A leucine on one helix of a bacterial DUF5678 domain-containing protein sat just where the CDR1 and CDR2 loops of a starting nanobody came together. That protein was the target, and the nanobody was mutated in successive candidates, each compared with the incumbent, the best design up to that point. Every structure and outcome here came from computation, and none was measured at the bench.

The target sequence: MSKKELFEKNLVLTTEFSRYVLEHPEVAEQIPKDAVVVILPEYDQEIAGENLKVAEARREKNQPMILVRVKRLAPPRKSRLIRPIVEMVPA

The starting nanobody: EVQLVESGGGLVQPGGSLRLSCAASGSISSIFFMAWYRQAPGKGRELVAGITEDGDIYYADSVKGRFTISRDNAKNTLYLQMNSLRPEDTAVYYCAFFLSPDGSYIFVFYWGQGTLVTVSS

Numbering runs sequentially along each chain, without any antibody scheme, and all mutations are in the nanobody. The leucine was the target's L22. Elsewhere, the nanobody's CDR3 made backbone hydrogen bonds with the target's strand from D34 to V37 and reached the helix carrying V54, A55 and R58.

The first candidate was S29F+Y105F+F107L. S29, in CDR1, had no lasting target contact. In CDR3, Y105 touched the target's L6, N10, E50 and V54, hydrogen bonding to E50, while F107 lay against T14 and paired backbones with V37. Per the model, binding moved upward, and this became the incumbent. F29 still made no lasting contact, F105 shifted to the target's F7, N10 and L11, and L107 added I39 while keeping the old contacts. A ring without a hydroxyl may suit that largely greasy patch, though no single mutation could be credited.

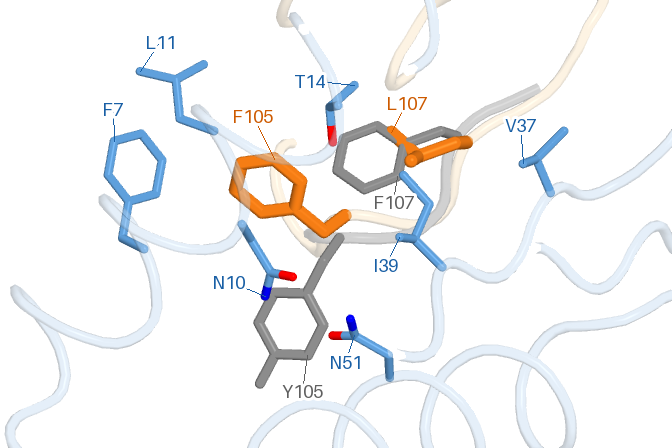
Y105F and F107L near the target's F7, N10, L11, T14, V37 and I39, with old side chains gray, new ones orange and target residues blue. Here and below, any dashes link polar atoms that lie close in one sampled model; the description keeps to bonds found in a majority of the models.

Next came F33Y+Y58K. F33, in CDR1, rested on the target's S18, V21 and L22, and Y58, in CDR2, on L22 and P25. The predicted consequence was improved binding, and both mutations were carried forward. Y33 held V21 and L22, while K58 kept L22 and gained a salt bridge and a hydrogen bond to the target's E23. The new charge pair plausibly helped, although the nanobody's D56 lost its bridge to R19.

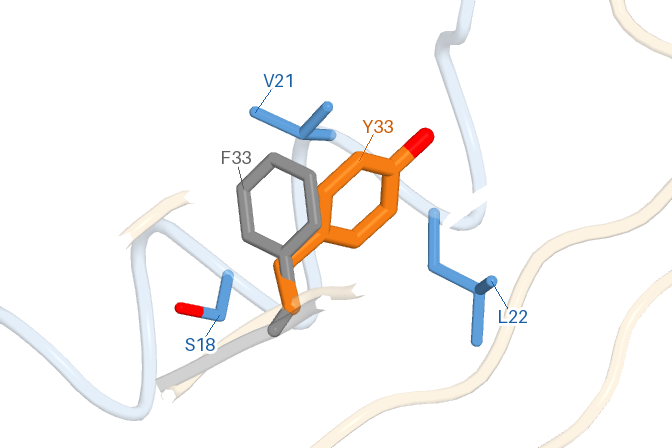
F33Y beside the target's S18, V21 and L22.

D54R+I57M changed CDR2, where D54 formed a salt bridge with the target's R19 and I57 only grazed L22. The modeled complex suggested about the same binding, so the incumbent stayed. R54 lay against the target's T15, and M57 remained peripheral. The nanobody's D56 picked up the bridge to R19, perhaps offsetting the charge reversal.

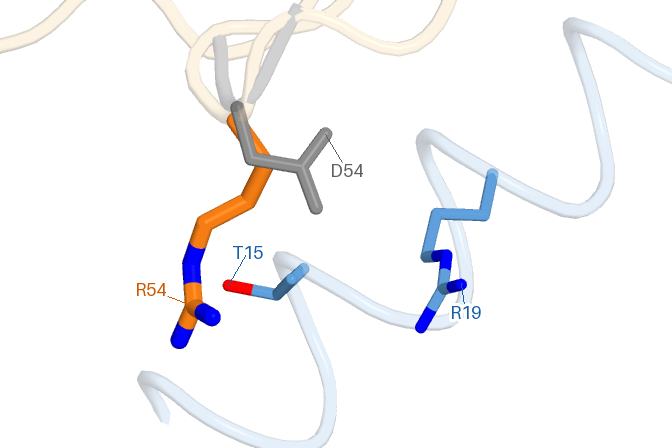
D54R with the target's T15 and R19.

Y33A removed the ring that covered the target's V21 and L22. The swap left the nanobody a far weaker predicted binder. A33 just brushed S18 and L22, and the nanobody's F32, T52 and K58 each lost packing. The tyrosine apparently both covered a hydrophobic patch and supported its neighbors.

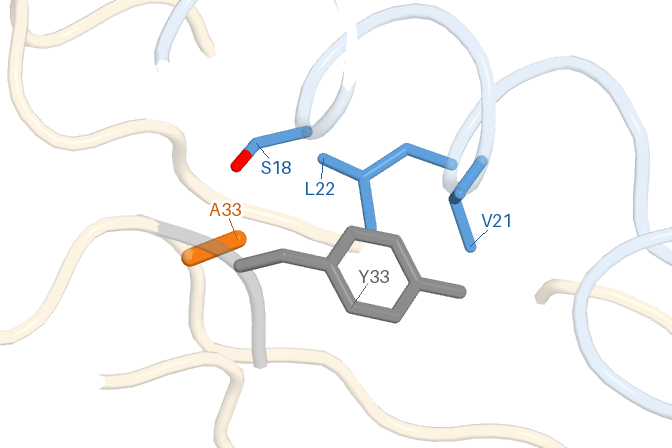
Y33A near the target's S18, V21 and L22.

Y33V put a small branched side chain in place of that same ring on V21 and L22. Modeled binding fell sharply relative to the incumbent. V33 reached the target's S18 and L22 but not V21, and the nanobody's K58 lost its salt bridge. Being hydrophobic did not seem enough here.

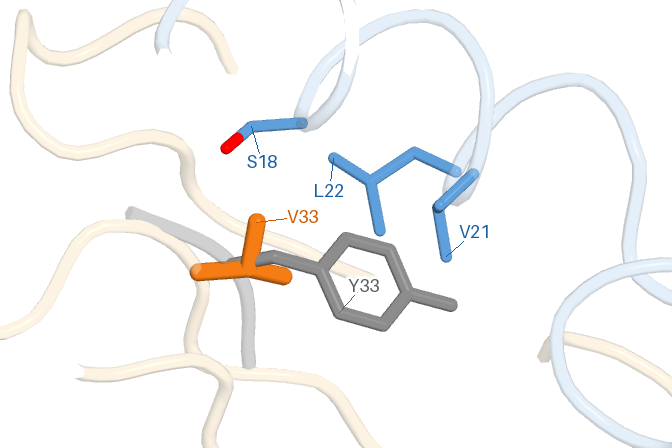
Y33V against the target's S18, V21 and L22.

In F32Q+I106V, the outgoing CDR1 phenylalanine touched the target's L11 and T14, and the CDR3 isoleucine touched V54 and R58. Computed binding worsened, and the pair was dropped. Q32 merely skimmed T15 and S18, whereas V106 kept both contacts and added A55. Trading an aromatic ring for a polar amide was the likelier cost, though it was not tested alone.

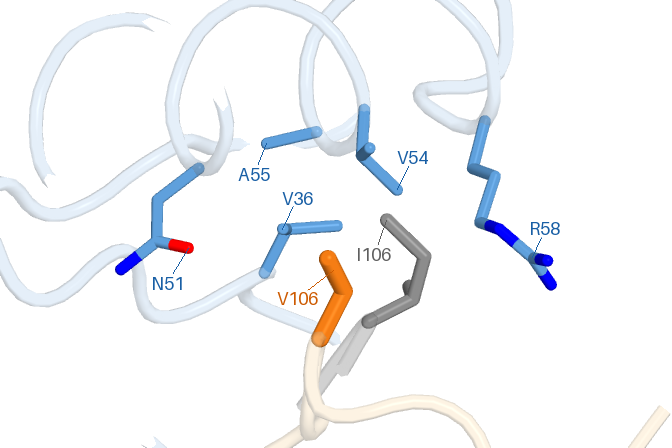
I106V among the target's V36, N51, V54, A55 and R58.

Y33F+F98L removed the hydroxyl from the ring on V21 and L22 and shrank a CDR3 residue that contacted the target's T14, F17 and V37. The model suggested much looser binding. F33 kept its partners, but L98 retained only F17, and the bridge from the nanobody's K58 to E23 disappeared. This candidate alone could not say which mutation was responsible.

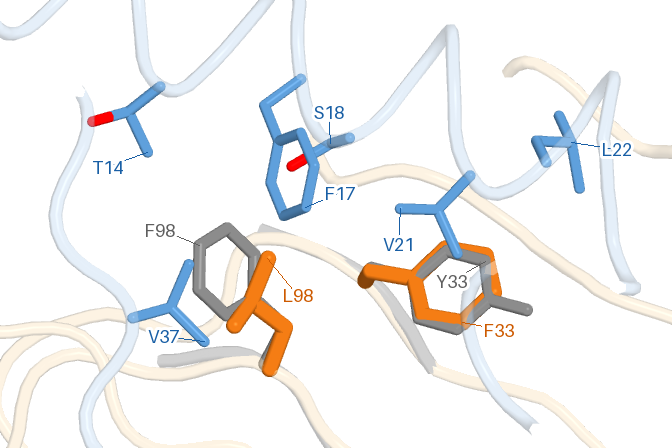
F98L and Y33F with the target's T14, F17, S18, V21, L22 and V37.

G103P+L107I stayed within CDR3. G103 hardly reached the target's F7, while L107 touched T14 and bonded to the V37 backbone. Swapping these in gave a weaker predicted binder. P103 remained marginal, and I107 actually added packing with V37 and I39, although the nanobody's I106 slipped off V54. The contacts offered no clear explanation, but proline and a beta-branched residue could both have constrained the loop.

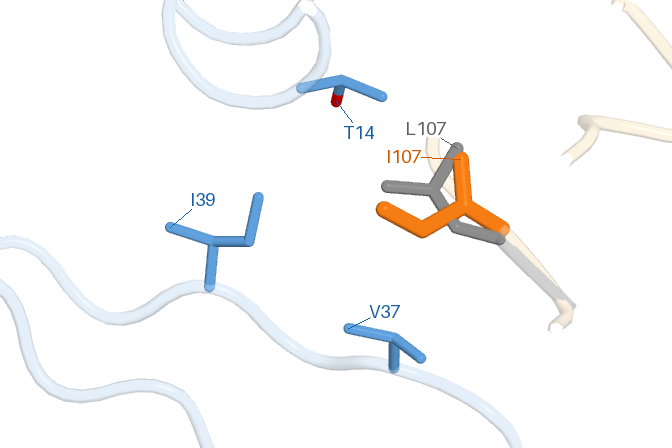
L107I beside the target's T14, V37 and I39.

Y33I+S104G replaced the tyrosine on V21 and L22 along with a CDR3 serine that hydrogen bonded to the target's R58. Per the model, binding moved steeply downward. I33 touched S18, V21 and L22, but G104 made no persistent contact, and the nanobody's K58 again lost E23. The result fitted a preference for tyrosine at 33, with the missing serine bond a possible further cost.

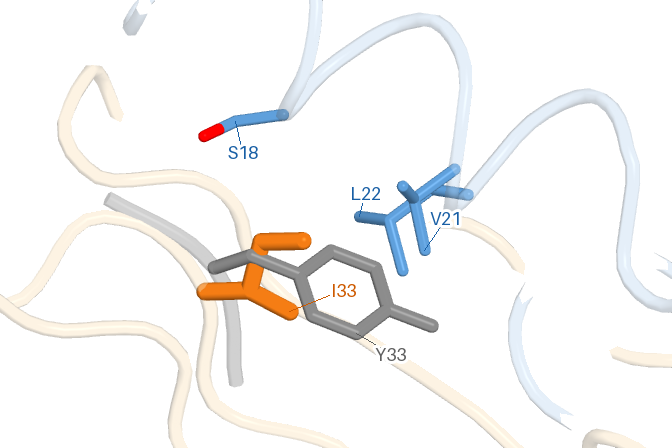
Y33I near the target's S18, V21 and L22.

F98L+G103F exchanged the phenylalanine on the target's T14, F17 and V37 and the glycine at the fringe of F7. Predicted binding held about level, and the incumbent remained. L98 again kept only F17, and F103 scarcely met F7, while the nanobody's F29 and L107 gained packing with F7 and V37, respectively. Leucine thus looked tolerable at 98, casting suspicion on Y33F for the earlier fall.

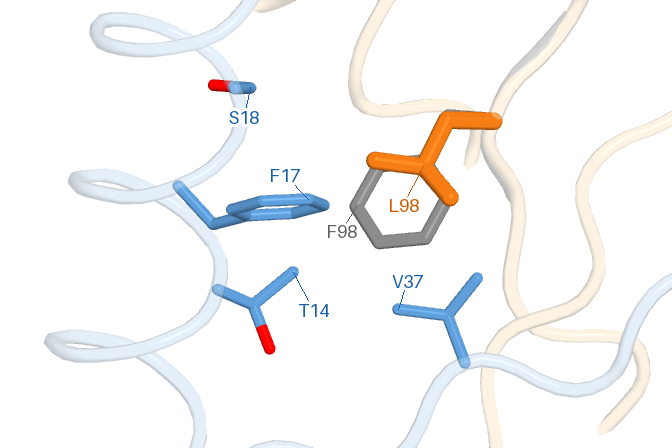
F98L with the target's T14, F17, S18 and V37.

F98I+F105W altered two CDR3 rings, one on the target's T14, F17 and V37, the other on F7, N10 and L11. The modeled complex pointed to far looser binding. I98 touched F17 and V21, W105 lost L11, and the nanobody's K58 lost its salt bridge. Isoleucine's branching or tryptophan's bulk may have fitted poorly, but their effects were not separated.

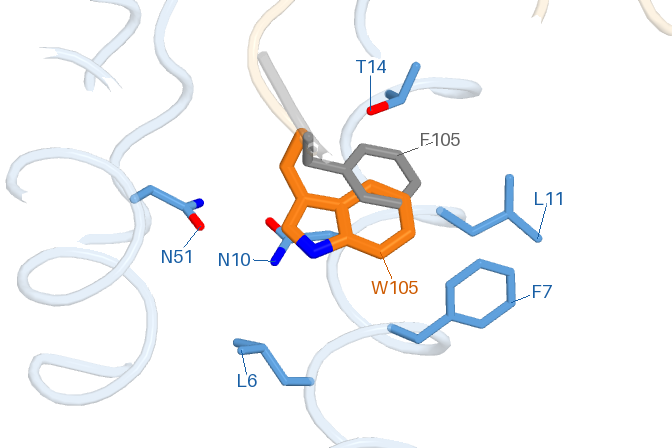
F105W among the target's L6, F7, N10, L11, T14 and N51.

Y33F+L107F restored two starting residues, replacing the tyrosine on V21 and L22 and the leucine on T14 and the V37 backbone. The exchange left a much weaker binder in the prediction. F33 added the target's S18 and F107 added N10, yet the nanobody's Y37, T52 and F105 each lost a contact. Both candidates with Y33F had now fared badly, hinting that the hydroxyl mattered, although no hydrogen bond to the target explained why.

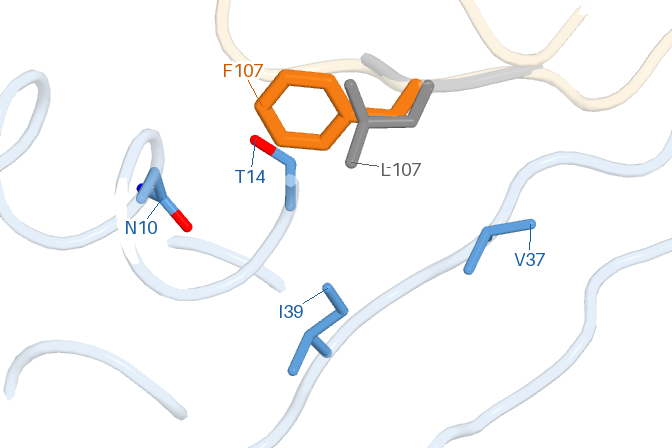
L107F beside the target's N10, T14, V37 and I39.

Y110F took the hydroxyl off a CDR3 tyrosine that leaned on the target's D34. Computed binding moved down, and the tyrosine stayed. F110 still touched D34, so the contacts did not account for the loss. A more polar ring may simply be more comfortable beside an aspartate.

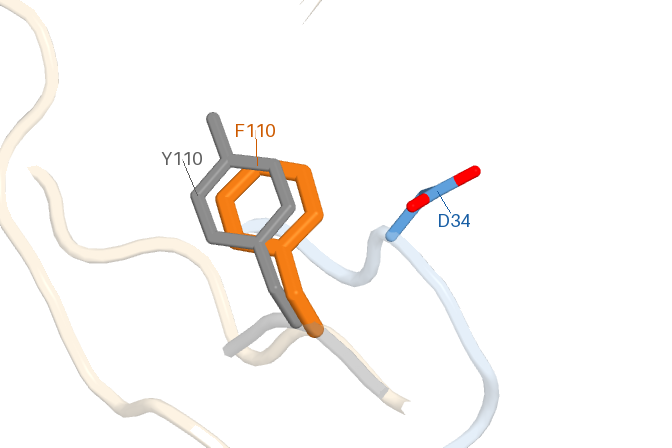
Y110F next to the target's D34.

I106T made the side chain against the target's V54 and R58 smaller and more polar. Predicted binding improved, making this the new incumbent. T106 sat against A55 and R58, and the nanobody's F105 took up a contact with T14 as F98 gave one up. Threonine's hydroxyl may suit a spot bordered by an arginine, and since the mutation came alone, the gain was its own.

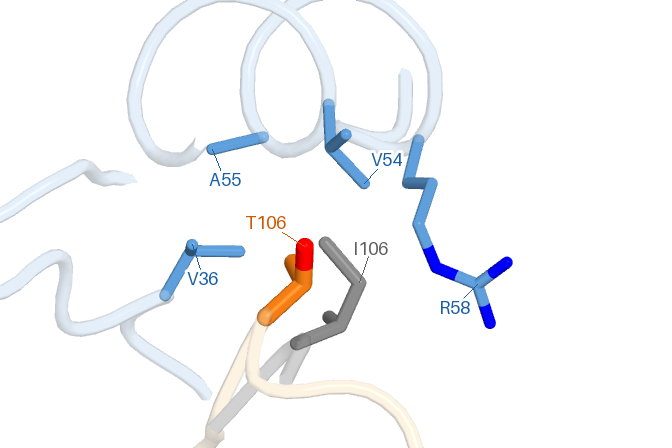
I106T with the target's V36, V54, A55 and R58.

I57F+F109Y enlarged a CDR2 residue at the margin of the target's L22 and a CDR3 ring that contacted A28 and I31, its backbone paired with D34 and A35. The model suggested looser binding, and neither mutation was kept. Both new residues preserved the old contacts, while the nanobody's Y37 lost P25. An added hydroxyl among nonpolar neighbors might have been unwelcome, but the contacts left the cause open.

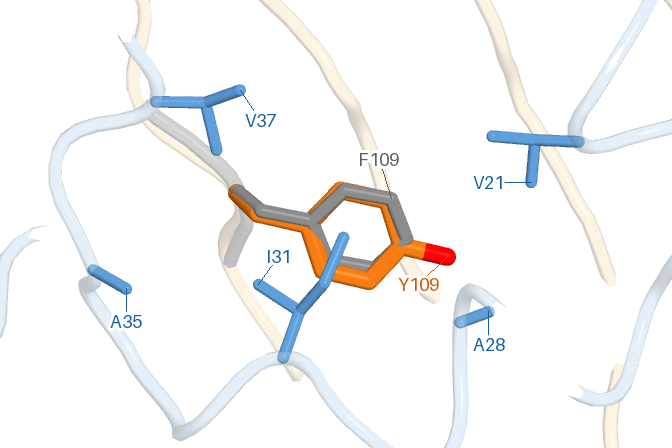
F109Y among the target's V21, A28, I31, A35 and V37.

D56I+F98L replaced a CDR2 aspartate that only brushed the target's R19 and L22, plus the phenylalanine now touching F17 and V37. Swapping them in gave a stronger predicted binder and a new incumbent. I56 settled against R19 and L22, L98 kept both partners, and the nanobody's F32 and T106 gained hydrogen bonds to the target's S18 and A55, respectively. Since F98L had brought no gain in earlier pairings, the likelier contributor was isoleucine, which could cover L22 and the aliphatic stem of R19.

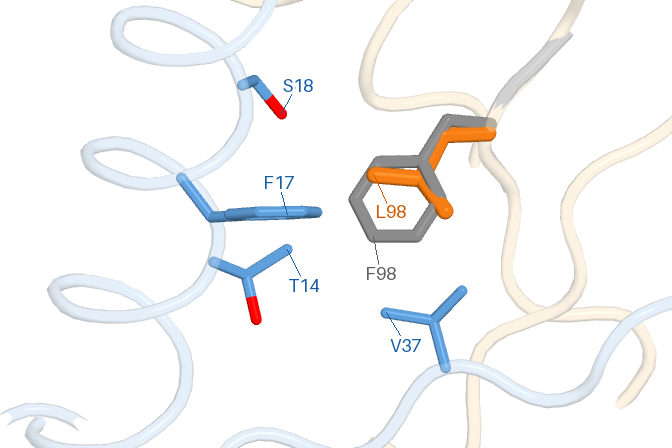
F98L near the target's T14, F17, S18 and V37.

That candidate was the best overall, carrying S29F+F33Y+D56I+Y58K+F98L+Y105F+I106T+F107L. It was predicted to bind far better than the starting nanobody, with a confidently modeled interface.

The final sequence: EVQLVESGGGLVQPGGSLRLSCAASGSIFSIFYMAWYRQAPGKGRELVAGITEDGIIKYADSVKGRFTISRDNAKNTLYLQMNSLRPEDTAVYYCAFLLSPDGSFTLVFYWGQGTLVTVSS

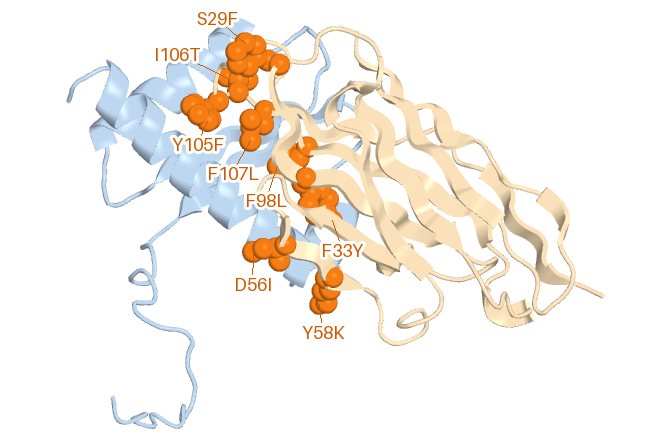
The final complex, with the target pale blue, the nanobody pale orange and side chains that differ from the start as orange spheres.

For this target, the predictions favored thorough coverage of V21 and L22, above all by tyrosine at nanobody position 33. Isoleucine at 56 and lysine at 58 completed that patch, the lysine pairing with the target's E23. Along the same helix, the preferred designs had phenylalanine at 32 by T14, phenylalanine at 105 on F7, N10 and L11, and leucine or phenylalanine at 98 on F17. At the target's strand, they kept backbone pairing through the nanobody's L107 and F109, with tyrosine at 110 beside D34. Near the target's A55 and R58, they favored a small polar threonine at 106.

The clearest things to avoid, by these predictions, were small side chains at 33, and probably any replacement of that tyrosine, along with losing the hydroxyl at 110. Glutamine at 32, isoleucine at 98 or 107, proline at 103, glycine at 104, tryptophan at 105, phenylalanine at 57 and tyrosine at 109 were also suspect, though each was tried only alongside another mutation.